Engineer: A tyrosine on one of the target's helices sits among several light-chain residues of our antibody Fv. The target is a DUF6968 domain-containing protein from Gammaproteobacteria.

Target: MMPKIEEVRDIIATRELVYISSSGEREKATIEIGKPYQIENEAYVCPYRVGSLSYEHIYGSVGIDSFQALELSLKTMEAELIYWVRKKGGSFEFLGEPGTGLEKNA

Starting Fv: VH: EVQLLESGGGLVQPGGSLRLSCAASGFYFRFFPMAWVRQAPGKGLEWVSRIIGVFNDIHYADSVKGRFTISRDNSKNTLYLQMNSLRAEDTAVYYCAGTDWPGINIVDGDLYVYSDHWGQGTLVTVSS VL: DIQMTQSPSSLSASVGDRVTITCRASQSADDFLAWYQQKPGKAPKLLIYKEIFLHTGVPSRFSGSGSGTEFSLTISGLQPDDFATYYCQQTKSDPWTFGQGTKVEIK

The two are predicted to dock like this:
Amino acid sequence: MMPKIEEVRDIIATRELVYISSSGEREKATIEIGKPYQIENEAYVCPYRVGSLSYEHIYGSVGIDSFQALELSLKTMEAELIYWVRKKGGSFEFLGEPGTGLEKNA
Amino acid sequence: EVQLLESGGGLVQPGGSLRLSCAASGFYFRFFPMAWVRQAPGKGLEWVSRIIGVFNDIHYADSVKGRFTISRDNSKNTLYLQMNSLRAEDTAVYYCAGTDWPGINIVDGDLYVYSDHWGQGTLVTVSS
Amino acid sequence: DIQMTQSPSSLSASVGDRVTITCRASQSADDFLAWYQQKPGKAPKLLIYKEIFLHTGVPSRFSGSGSGTEFSLTISGLQPDDFATYYCQQTKSDPWTFGQGTKVEIK
Repeated sequence: MMPKIEEVRDIIATRELVYISSSGEREKATIEIGKPYQIENEAYVCPYRVGSLSYEHIYGSVGIDSFQALELSLKTMEAELIYWVRKKGGSFEFLGEPGTGLEKNA
Repeated sequence: EVQLLESGGGLVQPGGSLRLSCAASGFYFRFFPMAWVRQAPGKGLEWVSRIIGVFNDIHYADSVKGRFTISRDNSKNTLYLQMNSLRAEDTAVYYCAGTDWPGINIVDGDLYVYSDHWGQGTLVTVSS
Repeated sequence: DIQMTQSPSSLSASVGDRVTITCRASQSADDFLAWYQQKPGKAPKLLIYKEIFLHTGVPSRFSGSGSGTEFSLTISGLQPDDFATYYCQQTKSDPWTFGQGTKVEIK
């Protein structure tokens, strides 16, 4: 049975972004990454949430240990933010600059 | 380097049985999603069955449900497809397919999985 | 079940052409759409995952787009190596259905 991730517990890091919609409206967007935890078969899941008032998705990457699960989640969250922009339009800013600050992790 | 190698295909009469094997190397077998996909001569791809090893989650296409059983032996890094009550329409090349790290991600409780490794296929022919 | 319908069933094109293959899902397949290439006598090869992302080693002339129930694979500047059959697949829900395939042939 696949584990269902309904919330991110034990948050270990956050990043705040500004999401700018295609109409120019600005809203706070947040990334919250949680402590990796062990699941069945000795694998690990590193949960994270990406969202704003109008957008929320909960994700997880599976790794062989907690280190790999964390590493995979850091890689996939940039892809999920790219996907958000491709589907909903708009753009992100981080610290007043275009982008998410995650692009160097790719 | 990930490698998948199917075996066990052959000629069988309707109503017969075969067991296909897929030997895997070069990845963490017990975790990874794996699938059987078949292709009848001159036809397109048809998904048959999959197992998601890390969650022990199994599904079958309706056309084979009750007749085919997917299983694995982690000590041998081998995926199996037991095919019973074979019919002429089961004639196809059977592919073993899978993904490795980092291909396991959960989005709102759903797993998104893509098959980036494929075996060469093994032919199953069901005829009188 | 989510049914996947590809169009066209086949097309003829010349080297250098831009070709587009479409795939329609009977229900939303957002997040869960992949494209595969298959040459005669060979196993399929992953090209695009999650609708828009190139798999490692796939040339940048391939691109994916679409959302909801409509998705496209585009090859910009067709090469001799690209004459093959292409399949979309959804993994949103079981069964993980494929489209019927699109054969790209040399003109």

Analyst: That is target Y83, numbering sequentially along each chain. Elsewhere, heavy CDR-H3 pairs with a target strand through G60 and V62. Every structure and effect here is a computer prediction, with no laboratory measurement behind it.

Engineer: What happens with heavy F55Y, W101F, I106P and L111E together?

Analyst: Predicted affinity falls sharply, and no reliable pose emerges. Proline cannot donate a backbone hydrogen bond, which may disrupt pairing with target G60, and glutamate puts charge where leucine met target M2. No single mutation can be blamed.

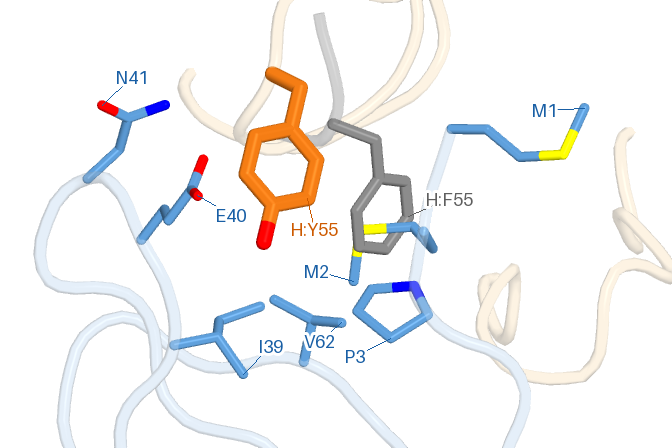
Heavy F55Y near target M1, M2, P3 and I39, with the old side chain gray, the new one orange and target residues blue. Only one of the repeated predictions is pictured each time, with dashes for its possible hydrogen bonds; a bond that most other predictions lack is treated as absent in the text.

Engineer: And heavy N105D?

Analyst: It is predicted to weaken binding. This CDR-H3 residue keeps its hydrogen bond to target S61 and adds contact with T76, but heavy W101 loses target V62. Partly burying a charge may be costly. The baseline stays.

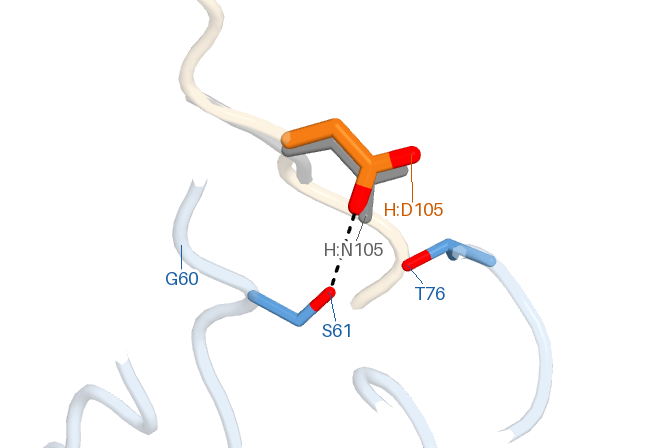
Heavy N105D with target G60, S61 and T76.

Engineer: What about heavy I106F, next door?

Analyst: Predicted affinity rises. Phenylalanine keeps the backbone bond to target G60 and the contact with I5, while reaching P3 and V62. The larger ring probably fills this hydrophobic patch better. Heavy G109 also gains a backbone bond to target I5, and heavy D110 a salt bridge to K4, though heavy R30 loses its bridge to E42. This becomes the baseline.

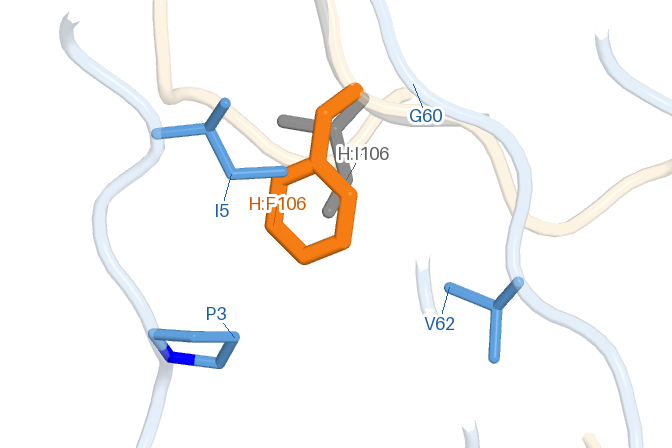
Heavy I106F with target P3, I5, G60 and V62.

Engineer: How do heavy F31I, P102L and G103V fare with light E51D?

Analyst: Together they are predicted to strengthen binding, and all carry forward. Heavy I31 adds target G63 to A43 and I64. Heavy L102 lies against target V62 and bonds to its backbone, where proline only grazed L72, and heavy V103 gains target Y59. Light D51 merely brushes target Y83 and K87, losing glutamate's hydrogen bond and salt bridge. The pose shifts, leaving heavy F106 paired with target I5 and I58. Credit belongs to the set.

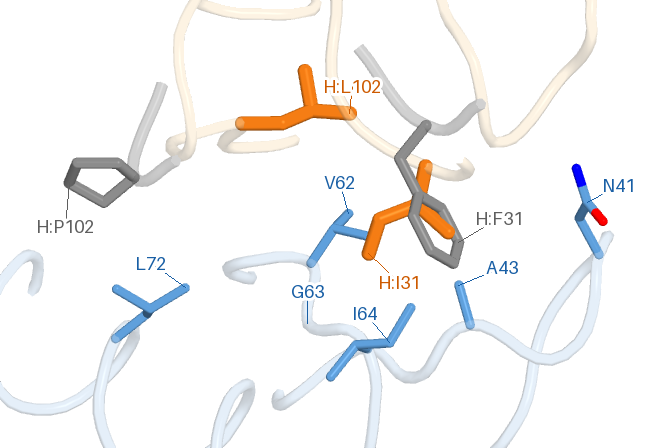
Heavy F31I and P102L with target A43, V62, G63, I64 and L72.

Engineer: What does heavy L102N do?

Analyst: Predicted affinity falls steeply. Asparagine loses both the packing and the backbone bond at target V62, only skimming L72. The pose moves, and heavy I104 loses its pairing with target G60. A polar side chain seems poorly suited to holding the loop here.

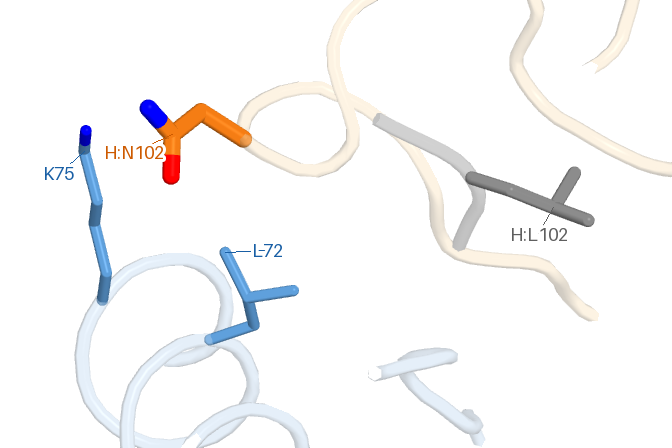
Heavy L102N with target L72 and K75, the old binder overlaid on the new pose.

Engineer: And a ring there, heavy L102Y?

Analyst: That is predicted to weaken binding greatly too. Tyrosine still touches target V62, but the backbone bond is gone. I infer that leucine's size and shape let packing and pairing coexist.

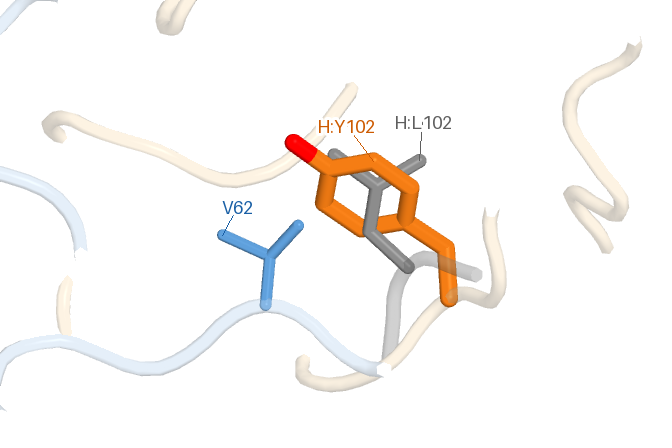
Heavy L102Y with target V62.

Engineer: What about heavy Y28R, in CDR-H1?

Analyst: Predicted affinity holds about level. Tyrosine rests against target I64 and Q68, while arginine finds no lasting partner, so those contacts appear dispensable. The baseline keeps tyrosine.

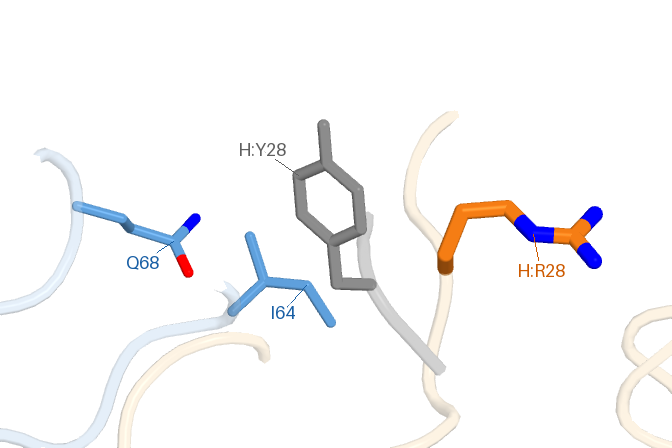
Heavy Y28R with target I64 and Q68.

Engineer: Suppose we combine heavy I31M, F106R and D108S with light F53V?

Analyst: Predicted affinity falls a long way. Heavy R106 retains target I5 and I58 but gives up M2, V45, P47, Y59 and G60. Light V53 keeps target A79, losing I82 and Y83. Heavy M31 loses target G63, and heavy S108 drops a faint touch on K4. Charge in a hydrophobic pocket is a plausible cause, but it isn't isolated.

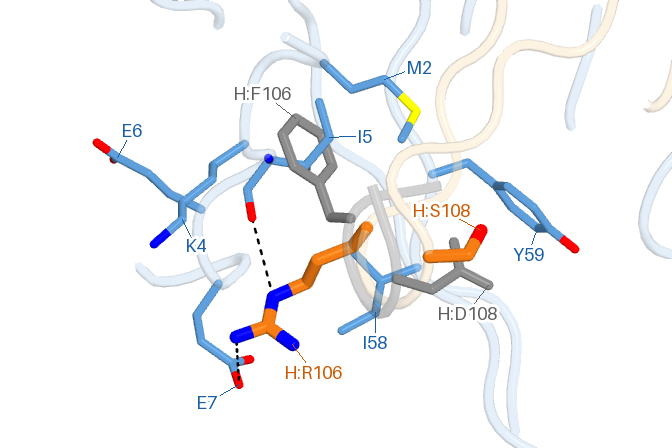
Heavy F106R and D108S with target M2, K4, I5, I58 and Y59.

Engineer: How does heavy Y112N compare?

Analyst: Predicted affinity is essentially unchanged, so the baseline stands. This CDR-H3 position loses target Y59, while light D31 and D51 gain contacts with target Y83. Either the ring contributes little or those gains compensate.

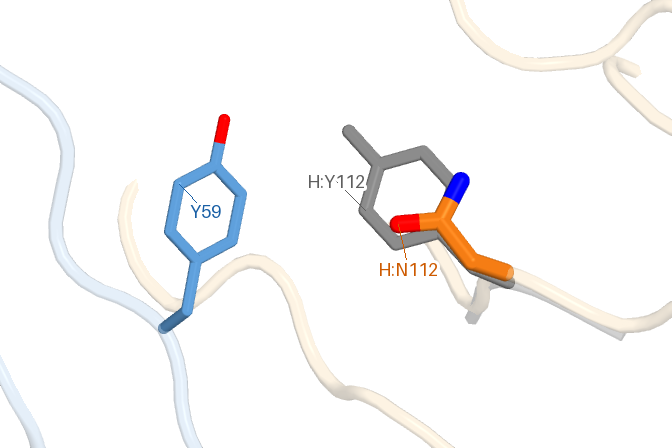
Heavy Y112N with target Y59.

Engineer: And heavy I31T?

Analyst: There is no clear change in predicted affinity. The smaller, more polar threonine only brushes target A43, V62, G63 and I64, suggesting that snug packing here is optional. Isoleucine stays.

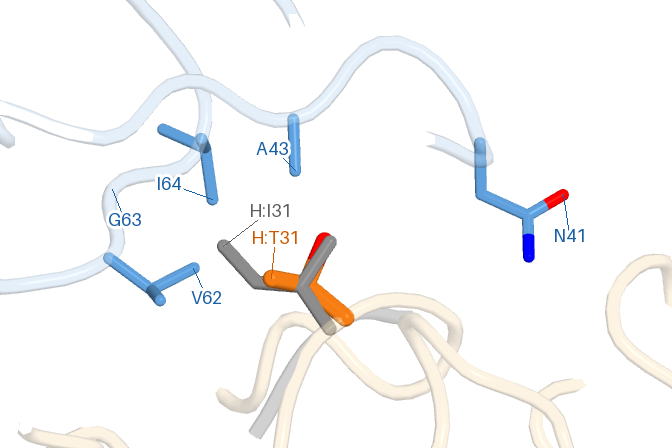
Heavy I31T with target A43, V62, G63 and I64.

Engineer: What about light F53H, in CDR-L2?

Analyst: It is predicted to leave binding much as it is. Histidine preserves the contacts with target A79, I82 and Y83 and adds a hydrogen bond to A79's backbone. Either flat ring seems to suit this helix face. It isn't carried forward.

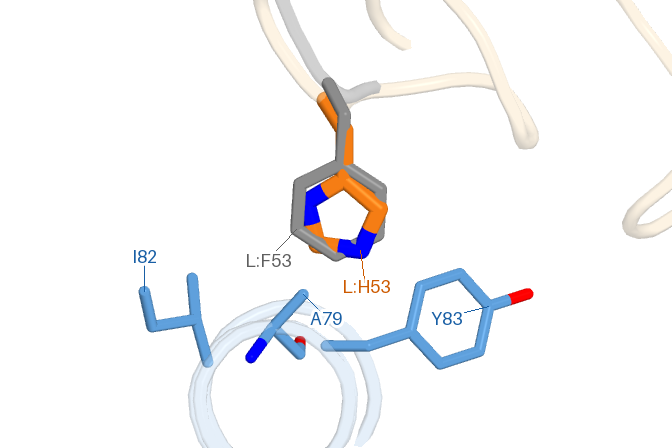
Light F53H with target A79, I82 and Y83.

Engineer: Does heavy Y28K differ from the arginine mutant?

Analyst: Predicted affinity again stays level, and the baseline remains. Lysine also lets go of target I64 and Q68, supporting the view that this position tolerates change.

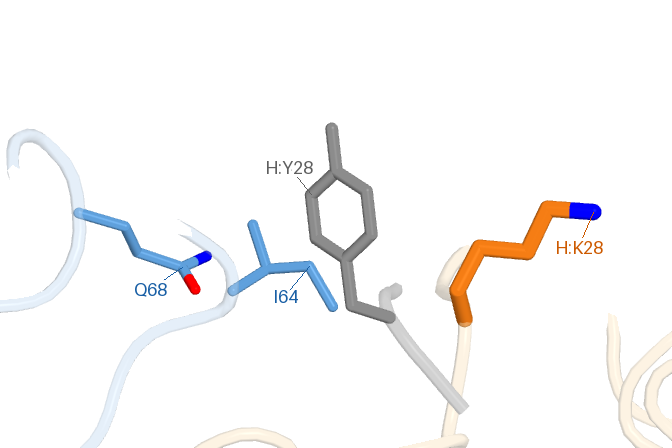
Heavy Y28K with target I64 and Q68.

Engineer: What happens with heavy V54Q, in CDR-H2?

Analyst: Predicted affinity falls. Glutamine trades valine's packing against target I39 and A43 for hydrogen bonds with E40 and N41, and heavy F55 loses target E40. The polar contacts apparently don't repay the lost hydrophobic fit.

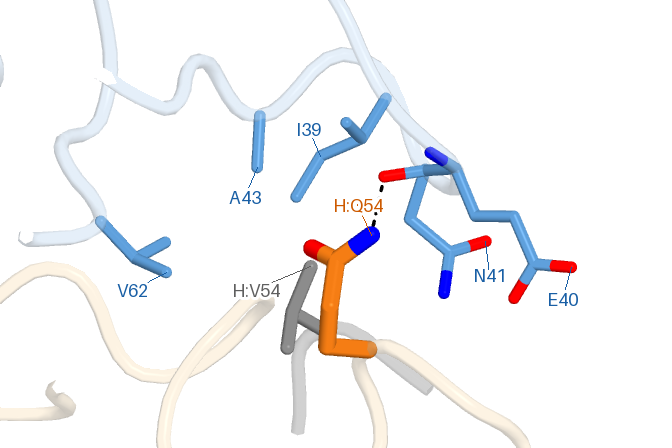
Heavy V54Q with target I39, E40, N41 and A43.

Engineer: And heavy Y28Q, R30Q and D100L with light D51Y?

Analyst: The mutant is predicted to weaken binding. Heavy Q28 loses target I64 and Q68, and heavy Q30 abandons arginine's hydrogen bond to target N41 for contact with I64. Heavy L100 grazes target L72, and light Y51 leans on target Y83. Given position 28's tolerance, I suspect the other mutations, without being able to separate them.

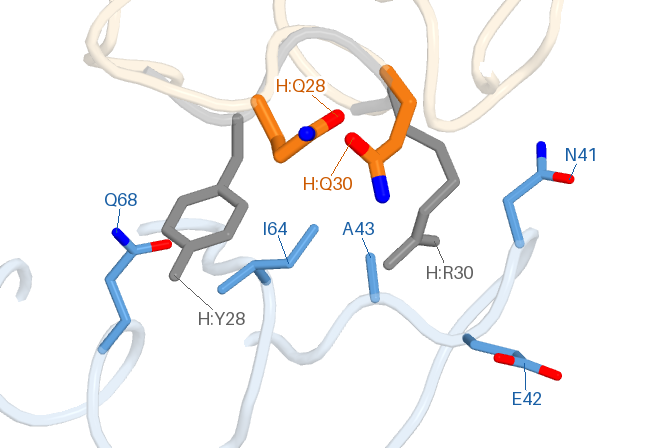
Heavy R30Q and Y28Q with target N41, I64 and Q68.

Engineer: What does heavy V107G do?

Analyst: Predicted affinity rises, making this the baseline. Valine only brushes target K4, I5 and I58; glycine brushes K4 and I58, and heavy V103 loses target Y59. The contacts don't explain the gain. Glycine may let CDR-H3 bend with less strain.

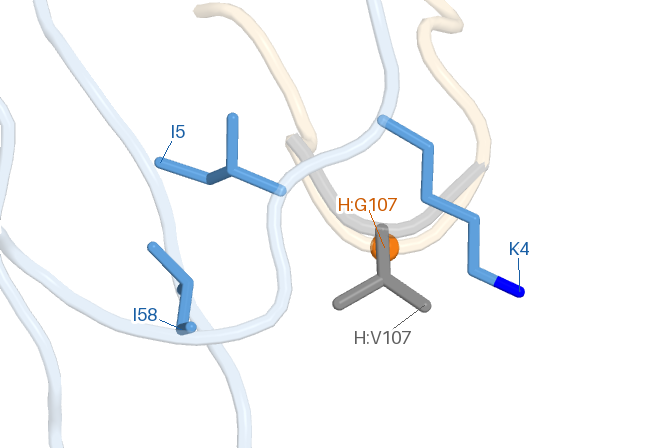
Heavy V107G with target K4, I5 and I58.

Engineer: And glycine beside it, heavy F106G?

Analyst: That is predicted to weaken binding. The backbone bonds to target I5 and I58 survive, but the ring's packing against them and M2, V45, P47, Y59 and G60 disappears. Pairing alone apparently cannot make up for the emptied pocket.

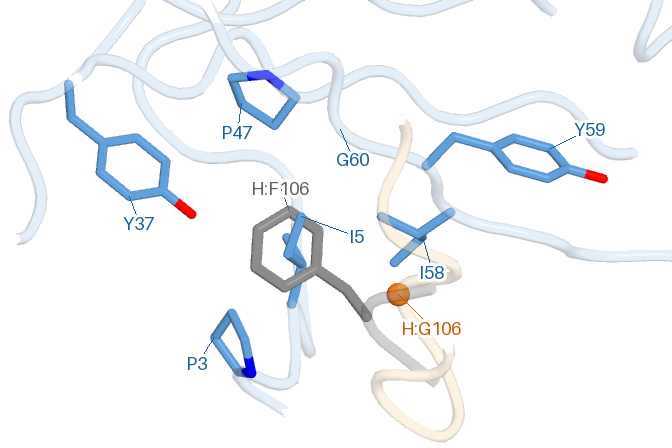
Heavy F106G with target I5, P47, I58, Y59 and G60.

Engineer: Which design comes out best overall?

Analyst: The one carrying heavy F31I, P102L, G103V, I106F and V107G with light E51D. Its predicted affinity is far above the start's, and its interface is modelled with confidence.

Final Fv: VH: EVQLLESGGGLVQPGGSLRLSCAASGFYFRIFPMAWVRQAPGKGLEWVSRIIGVFNDIHYADSVKGRFTISRDNSKNTLYLQMNSLRAEDTAVYYCAGTDWLVINFGDGDLYVYSDHWGQGTLVTVSS VL: DIQMTQSPSSLSASVGDRVTITCRASQSADDFLAWYQQKPGKAPKLLIYKDIFLHTGVPSRFSGSGSGTEFSLTISGLQPDDFATYYCQQTKSDPWTFGQGTKVEIK

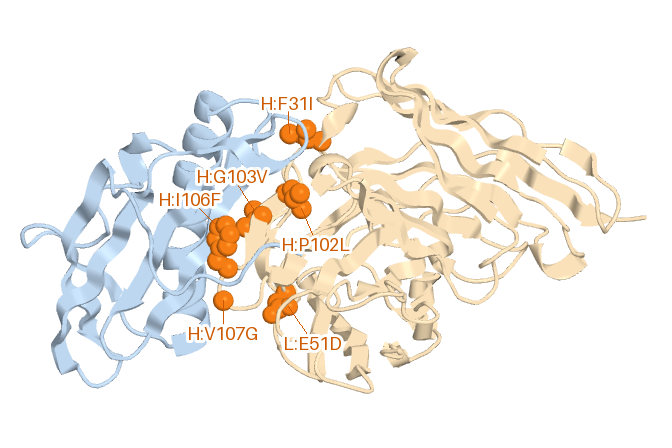
The final complex, target pale blue and binder pale orange, with side chains that differ from the start as orange spheres.

Engineer: So what does this target want from a binder?

Analyst: The predictions favor a CDR-H3 whose backbone pairs with target V62, G60, I58 and I5. They favor leucine at heavy 102, phenylalanine at heavy 106 filling the pocket around target I5, V45 and P47, and glycine at heavy 107. Heavy 54 suits a small hydrophobic side chain against target I39, with heavy R30 bonding to target N41 nearby.

On the helix, light 53 accepts either ring tried against target Y83. Light K50 and D51 form salt bridges with target E80 and K87 in the final model, though their separate value is untested. Heavy 28, 31 and 112 tolerate the single mutations tried. The predictions argue against asparagine or tyrosine at heavy 102, aspartate at heavy 105, glutamine at heavy 54, and removing the ring at heavy 106.